# Interface mutations in a nanobody designed against a DUF309 protein

## The starting complex

The starting design was a 115-residue nanobody (VHH) modelled against a mostly helical face of a DUF309 domain-containing protein from a Leptospiraceae bacterium.

Target: MQGGDQSPIPRPSPFELERFARAINAQQFYEAHEILEEAWIALGRPRPSFVQGLVQLAAGLEQLKRNNTFGARTLTQRGLENCSLDPSGLPGPAYRFLQEMKEYAEAGFQGPYPEIRHETSSD

Starting nanobody: EVQLVESGGGLVQTGDSLRLSCAASGSTSDFLVMAWFRQAPGKQRELVARVGFSGNAKYADFAKVRFTISRDTAKQTVYLQMSSLRPEDTAVYYCAVIDLLKKYWGQGTQVTVSS

This is the structural model for those sequences.
């Protein structure tokens, strides 16, 4: 029987995802885009994938920073679509960021930029 | 709590056309992906076509030439225009909508194509 038992699409390393999150939270959206674009290329440019989607979301935020709301909307929509179509699913912090990005776009990109938040233990 | 209402299925002859419609209700958010799937007797459910909020469409190989997917975002409605129907297109056609990890399915509409 042919390979119905394949592993999920490879993911960026936790280090790469952490670097991306730091760049997003520092509003360094071009750098965030570059970090995961390099990872996406190294993974073989999987399509659709959540990593491709995150690259597009970072590009969308950069366009918004440059006052290109039309470009921001287009890239944000494409980024969210790619994340939602990834058959391997999404990491939990990425899901919360995607929800914030979706709500941000629906509100017309009003208010502060979305951030990627870790859940923290108060221990 | 999204409800999907499908219509347009039926019995037709080889070479006929049909237009399927599916209206989504019960949510205020724009769905990221709207899609049609089909399941023939004894087969797995398979993608026919999907269309994202940005308007980009993707088709299964069997549908690329004969079928057209479209959406009306204001009405949250997706359409499947099927042309040059063949007996192998006989299946239950299911509407699906996707909003991030939340996926919703319609009850399906039967399309039967006679020789």
């Amino acid at each position: 029987m042919q390979g119905g038992d394949q592993s999920p699409i490879p993911r960026p390393s936790p280090f790469e995802l952490e670097r991306f999150a730091r760049a997003i939270n520092a509003q360094q959206f071009y750098e965030a885009h570059e970090i995961l674009e390099e990872a996406w290329i190294a993974l073989g440019r999987p399509r659709p994938s959540f990593v491709q989607g995150l690259v597009q979301l970072a590009a969308g935020l950069e366009q918004l920073k440059r006052n290109n709301t039309f470009g921001a909307r287009t890239l944000t929509q494409r980024g969210l679509e790619n994340c939602s179509l990834d058959p391997s699913g999404l990491p939990g912090p990425a899901y919360r960021f995607l929800q914030e990005m979706k709500e941000y776009a629906e509100a017309g990109f009003q208010g502060p930029y979305p951030e990627i938040r870790h859940e923290t233990s108060s221990d | 709590e999204v409800q999907l209402v499908e219509s347009g299925g039926g019995l037709v002859q080889t070479g006929d056309s049909l237009r399927l419609s599916c209206a989504a209700s019960g949510s205020t958010s724009d769905f990221l992906v709207m899609a049609w799937f089909r399941q023939a007797p004894g087969k797995q459910r398979e993608l026919v076509a999907r269309v994202g909020f940005s308007g980009n469409a993707k088709y299964a190989d069997f549908a690329k030439v004969r079928f057209t997917i479209s959406r009306d975002t204001a009405k949250q409605t997706v359409y499947l225009q099927m042309s040059s129907l063949r007996p192998e297109d006989t299946a239950v056609y299911y509407c699906a909508v996707i909003d991030l990890l939340k996926k919703y399915w319609g009850q399906g509409t039967q399309v039967t194509v006679s020789s």

Residues are numbered sequentially along each chain, not by an antibody scheme. All structures and effects described here were computed and may not reflect real binding.

In CDR1, Ser29 hydrogen-bonded to target Lys102, while Leu32 and Val33 rested on target Leu80 and Leu85, respectively. In CDR2, Arg50 lay against target Leu85, Phe53 lay against target Gln77, and both Phe53 and Ser54 hydrogen-bonded to target Glu81. In CDR3, Asp99 formed a salt bridge with target Lys102, and Leu100 and Leu101 together covered target Leu90, Tyr95, Leu98 and Gln99.

Every mutation was made in the nanobody. Each variant was built from and compared with the incumbent, the best design up to that point.

## CDR1 at target Leu80

The L32N variant was predicted to associate far less readily than the starting design. Leu32 had packed against target Leu80, whereas asparagine yielded no reliable pose. A polar amide was probably a poor partner for this nonpolar side chain.

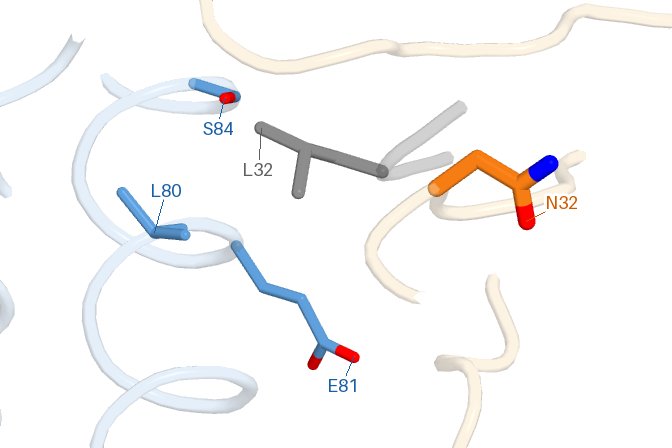
L32N beside target Leu80, Glu81 and Ser84, with the old side chain in gray, the new one in orange and target residues in blue. These views use one predicted model apiece and draw its polar contacts as dashes; the text counts only contacts that most of the models share.

In silico, the affinity of the L32G variant declined sharply. Glycine removed the side chain that had met target Leu80, and again the complex could not be modelled with confidence. Together with the asparagine result, this suggested a need for nonpolar bulk at position 32.

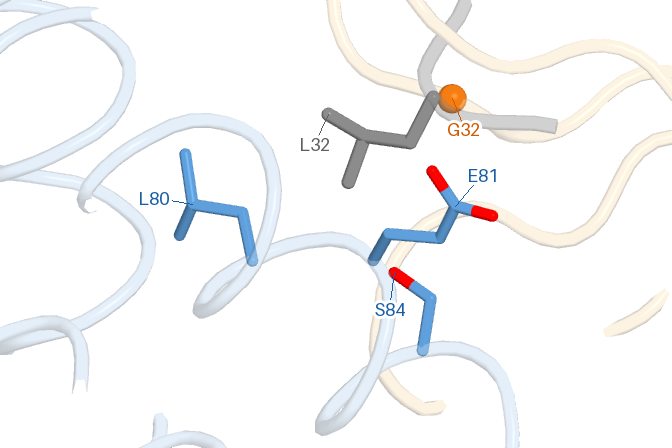
L32G with target Leu80, Glu81 and Ser84.

## The CDR2 and CDR3 contacts

N56D with L101A appeared to improve predicted binding, and this variant became the incumbent. In CDR2, Asn56 had made no lasting contact, but Asp56 formed a salt bridge with target Arg78. In CDR3, the smaller Ala101 kept the contact with target Tyr95 and gave up that with Leu90. The new charge pair was a plausible source of the gain, although neither mutation was tested alone.

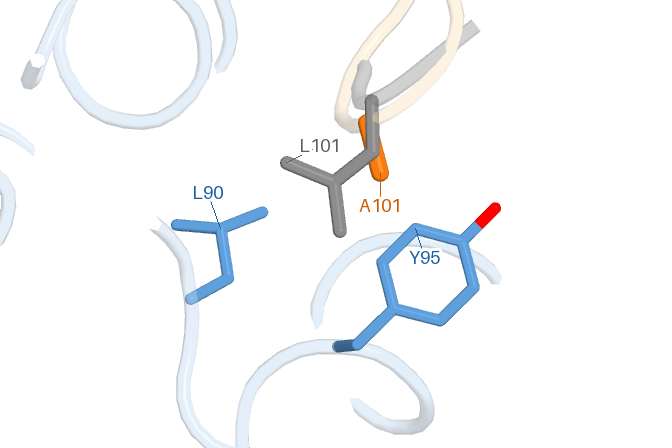
L101A with target Leu90 and Tyr95.

With the incumbent as the baseline, L32S, F53L and L100E together greatly lowered predicted affinity. No dependable pose remained. The replaced residues had packed on target Leu80 (Leu32), Gln77 (Phe53), and Tyr95, Leu98 and Gln99 (Leu100). Serine and glutamate brought polarity or charge to largely nonpolar contacts, and leucine lacked the aromatic ring, so any of the three could have contributed.

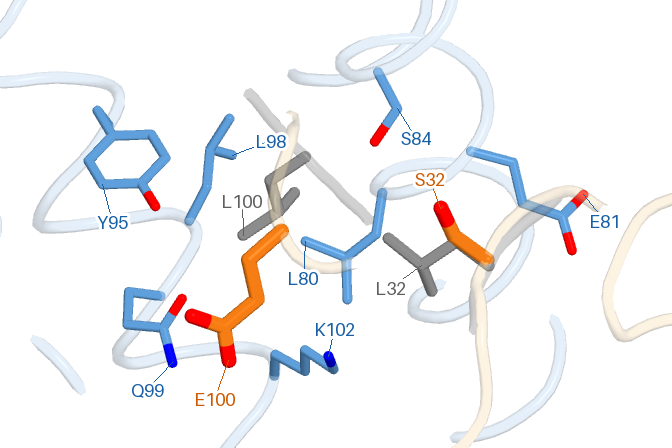
L100E and L32S laid onto the earlier design's pose, near target Leu80, Tyr95, Leu98 and Gln99.

## CDR2 position 54 and the charged target residues

The S54D variant was predicted to associate more readily and became the incumbent. In the preceding design, Ser54 had only grazed target Gln77, Arg78 and Glu81. Asp54 formed a salt bridge with Arg78, while the nanobody's Asp56 lost its own. The new pairing may have been better placed, enough to offset the nearby negative charge of target Glu81.

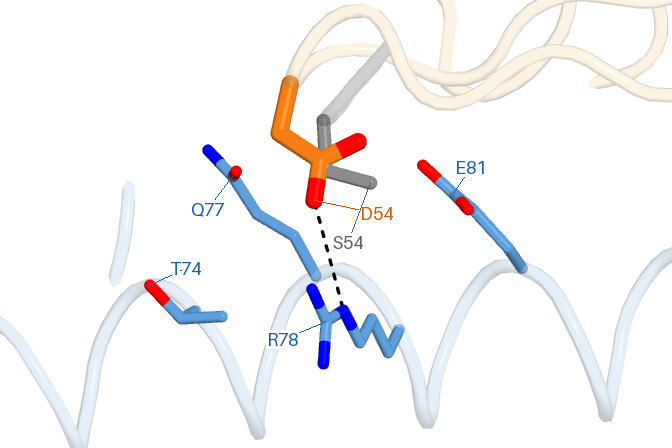
S54D with target Thr74, Gln77, Arg78 and Glu81.

In silico, the affinity of the variant carrying L32K and D54S fell steeply. Lys32 made no persistent contact where leucine had met target Leu80, and Ser54 exchanged the salt bridge to target Arg78 for a hydrogen bond to Glu81. The loss at position 32 fitted the earlier substitutions there, but the reversion at 54 could also have mattered.

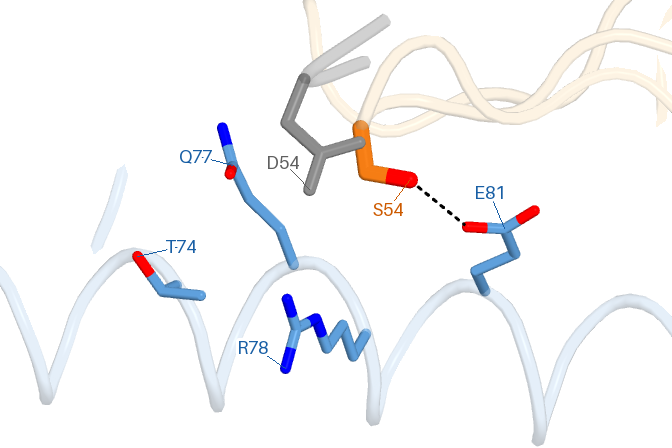
D54S with target Thr74, Gln77, Arg78 and Glu81.

D99R appeared to impair predicted binding severely. Asp99 in CDR3 had been paired with target Lys102, and its replacement left no credible pose. Reversing the charge probably turned an attraction into a repulsion.

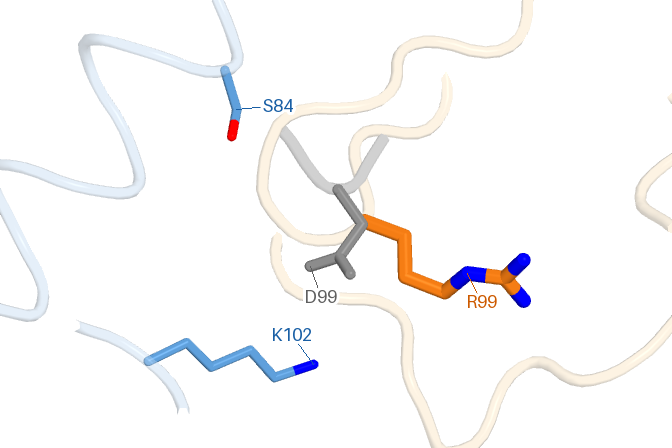
D99R with target Ser84 and Lys102.

Relative to the incumbent, T28S with D54S lowered predicted affinity. Neither threonine nor serine at CDR1 position 28 engaged the target steadily. Ser54 lost the salt bridge to target Arg78 and only brushed Glu81, the likelier cause of the decline. A new salt bridge between the nanobody's Asp30 and target Arg73 evidently did not compensate.

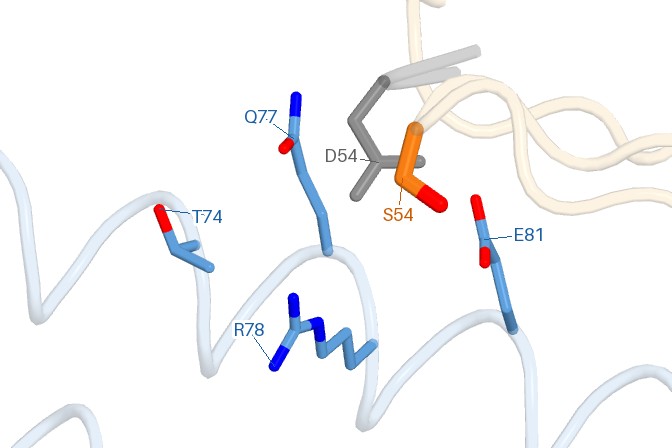
D54S near target Gln77, Arg78 and Glu81.

## CDR1 and its neighbours along target Leu80 to Ser84

The variant combining S29L, L32F and I98Y was predicted to associate far less readily, and its placement on the target was uncertain. Leucine could not reproduce the side-chain hydrogen bonding available to Ser29, which had engaged target Lys102. Aromatic rings also replaced Leu32, on target Leu80, and CDR3 Ile98, on target Ser84. Crowding was possible, but the effects could not be separated.

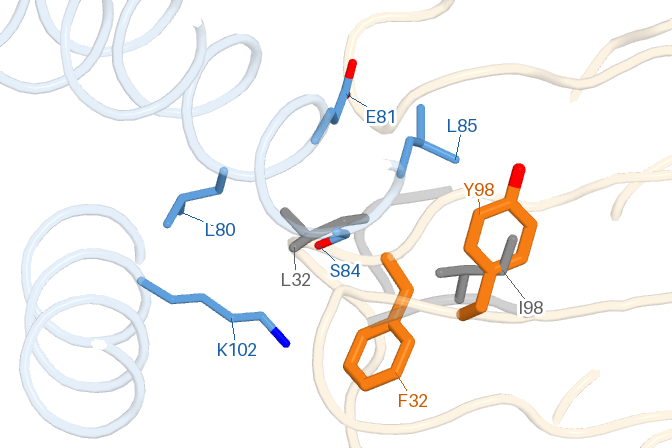
I98Y and L32F laid onto the earlier design's pose, near target Leu80, Ser84 and Leu85.

In silico, the affinity of the variant with T28S, L32I and D54S improved greatly, making it the incumbent. Whereas Leu32 had packed only on target Leu80, Ile32 also reached Glu81 and Lys102. Ser54 gave up the salt bridge to target Arg78 but hydrogen-bonded to Glu81, including through the backbone, and Ser28 stayed off the target. The nanobody's Phe53 gained packing on target Leu80 and Glu81, and its Asp30 gained a backbone hydrogen bond to target Glu106.

Because T28S and D54S had been unfavorable without it, L32I accounted for the difference in this background. Isoleucine branches closer to the backbone than leucine, and that shape may have seated CDR1 and CDR2 more snugly.

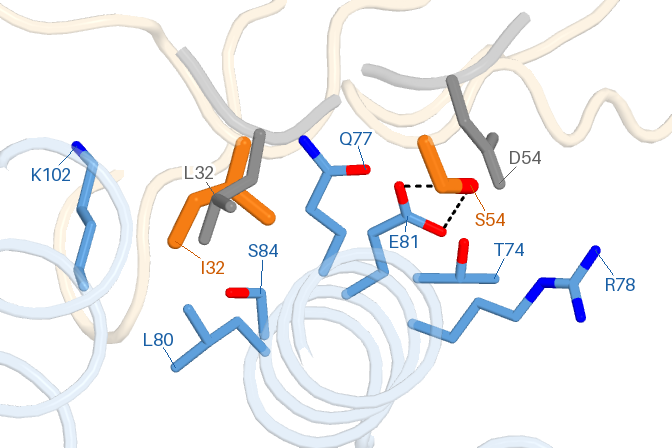
L32I and D54S with target Gln77, Arg78, Leu80, Glu81 and Lys102.

## CDR2 at target Glu81 and CDR1 at target Glu106

D30E, S54M and G55R together appeared to impair predicted binding markedly. Glu30 kept the backbone hydrogen bonds of Asp30 to target Lys102 and Glu106. Met54 packed on target Thr74 and Gln77 but retained only the backbone bond to Glu81. Arg55 found no stable partner where glycine had skimmed Glu81, and the nanobody's Val33 lost its packing on that target residue. A weaker hold on Glu81 was one possible explanation.

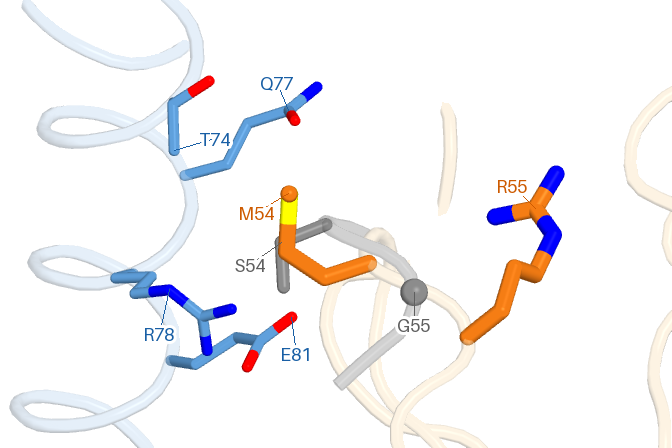
S54M and G55R with target Thr74, Gln77, Arg78 and Glu81.

Against the incumbent, I32L, G52H and F53Y lowered predicted affinity substantially, with no well-defined pose. The first undid the isoleucine that had spanned target Leu80, Glu81 and Lys102. The others added a ring where Gly52 had lightly touched target Glu81, and a hydroxyl where Phe53 had packed on target Gln77, Leu80 and Glu81. The reversion was probably costly, and the added bulk may have compounded it.

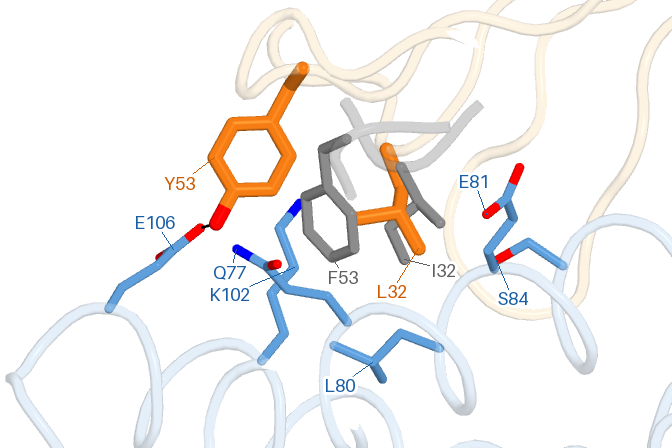
I32L and F53Y with target Gln77, Leu80, Glu81 and Lys102.

The variant bearing D30R, G52L and I98T was predicted to associate far less readily. Arg30 replaced a like-charge approach to target Glu106 with a salt bridge, Leu52 packed on target Glu81 and Leu85, and Ile32 gained contact with target Ser84. However, Thr98 scarcely reached Ser84, on which Ile98 had packed. The nanobody's Val33, Arg50 and Phe53 also lost packing on target Glu81, Leu85 and Leu80, respectively. The new contacts may have come at the expense of the wider fit.

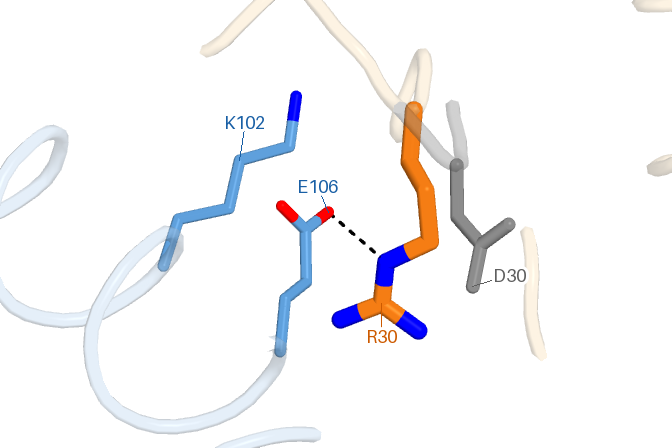
D30R with target Lys102 and Glu106.

In silico, the affinity of the D30S variant was about on par with the incumbent, which was retained. Serine removed the negative charge near target Glu106 and preserved the backbone hydrogen bonds to target Lys102 and Glu106, while the nanobody's Ser54 gained packing on target Gln77. Position 30 thus seemed to act mainly through its backbone, with little penalty from the like charges.

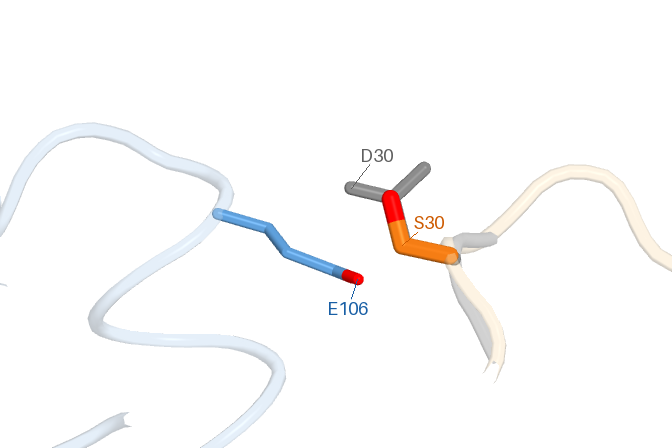
D30S with target Glu106.

## CDR2 and CDR3 around target Ser84 and Leu85

R50I with D99Y appeared to impair predicted binding heavily, leaving no trustworthy pose. Arg50 had lain against target Leu85, and Asp99 had paired with target Lys102. Tyrosine could not form that salt bridge, a loss shared with D99R, although the shorter side chain at position 50 may also have contributed.

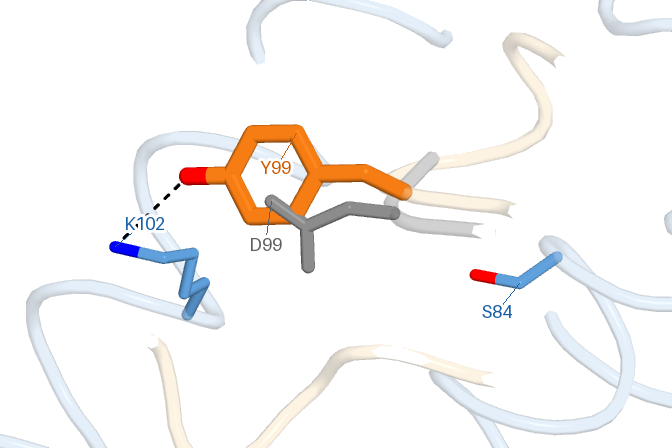
D99Y with target Ser84 and Lys102.

With the incumbent as the baseline, S54D and I98Y sharply lowered predicted affinity. Tyr98 packed on target Ser84, as isoleucine had. Asp54 lost the serine's hydrogen bonds to target Glu81 and merely grazed Gln77, without the salt bridge to Arg78 seen earlier. The value of aspartate here probably depended on its surroundings, though the larger Tyr98 could equally have been responsible.

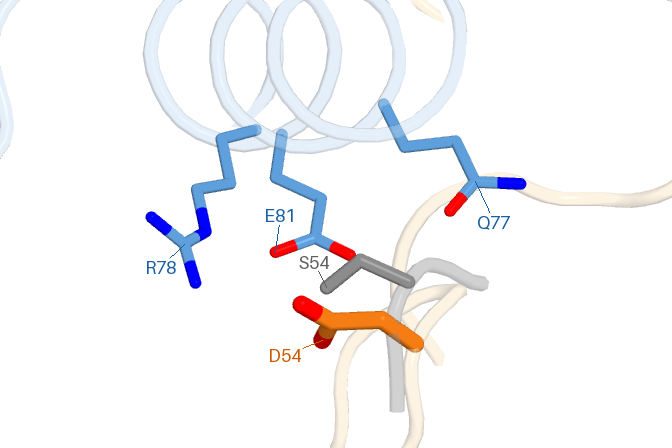
S54D with target Gln77, Arg78 and Glu81.

The variant with G52L, L100Q and K102M was predicted to associate far less readily and could not be placed reliably. Gly52 and the nanobody's own Lys102 had made only marginal contact with target Glu81 and Tyr95, respectively. Leu100 had packed on target Tyr95, Leu98 and Gln99, with a backbone hydrogen bond to Ser84. Polar glutamine may have suited that patch poorly, and Leu52 may have crowded CDR2.

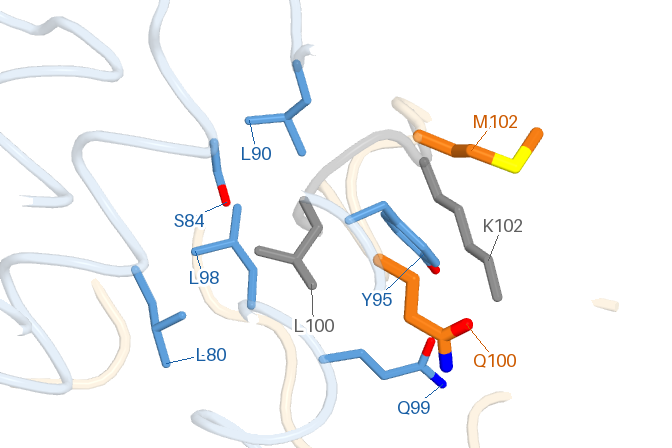
L100Q and K102M laid onto the earlier design's pose, near target Ser84, Leu90, Tyr95, Leu98 and Gln99.

## CDR1 at target Lys102

In silico, the affinity of the variant carrying S29W, D30L and I32Y declined greatly. Trp29 lost the hydrogen bond to target Lys102. Leu30 lost the backbone bonds to target Lys102 and Glu106 and only skimmed Arg73 and Gln77. Tyr32 retained just a faint contact with target Lys102, while the nanobody's Phe31 now packed on target Gln77, Leu80 and Glu106, suggesting a rearranged loop. In CDR2, Phe53 lost its packing on target Leu80, and Asp56 lost the salt bridge it held with target Arg78 in the incumbent.

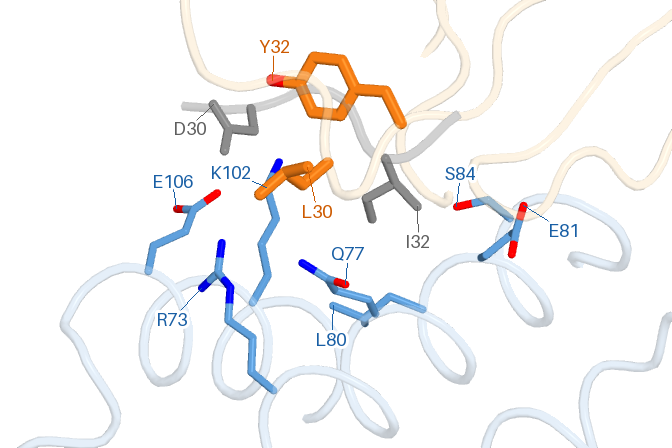
I32Y and D30L with target Arg73, Gln77, Leu80, Lys102 and Glu106.

## The final complex

The best design overall carried T28S, L32I, N56D and L101A, with position 54 back at serine. It had a confidently modelled interface and was predicted to bind far better than the start.

Final nanobody: EVQLVESGGGLVQTGDSLRLSCAASGSSSDFIVMAWFRQAPGKQRELVARVGFSGDAKYADFAKVRFTISRDTAKQTVYLQMSSLRPEDTAVYYCAVIDLAKKYWGQGTQVTVSS

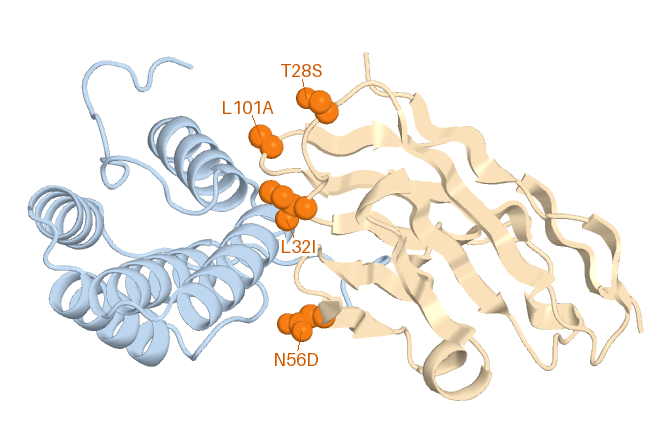
The whole final complex, with the target in pale blue, the nanobody in pale orange and side chains that differ from the start as orange spheres.

The predictions favored a nonpolar centre flanked by charge pairs. Target Leu80 was best met by an aliphatic side chain at nanobody position 32, with isoleucine preferred to leucine and Phe53 packed alongside. Val33 and Arg50 covered target Leu85, Ile98 met target Ser84, and Leu100 lay on target Tyr95, Leu98 and Gln99. Alanine was accommodated at position 101.

Around this centre, the models favored Asp99 and Ser29 facing target Lys102, and an aspartate in CDR2 facing target Arg78. In the final design that role fell to Asp56, with Ser54 hydrogen-bonding to target Glu81. Position 30 accepted either aspartate or serine.

The clearest changes to avoid were asparagine or glycine at position 32 and a positive charge at 99. Aromatic residues at 32, polar residues at 100, larger residues at 29 or 52 and replacements of Ile98 also accompanied large predicted losses, but were tested only in combination with other mutations.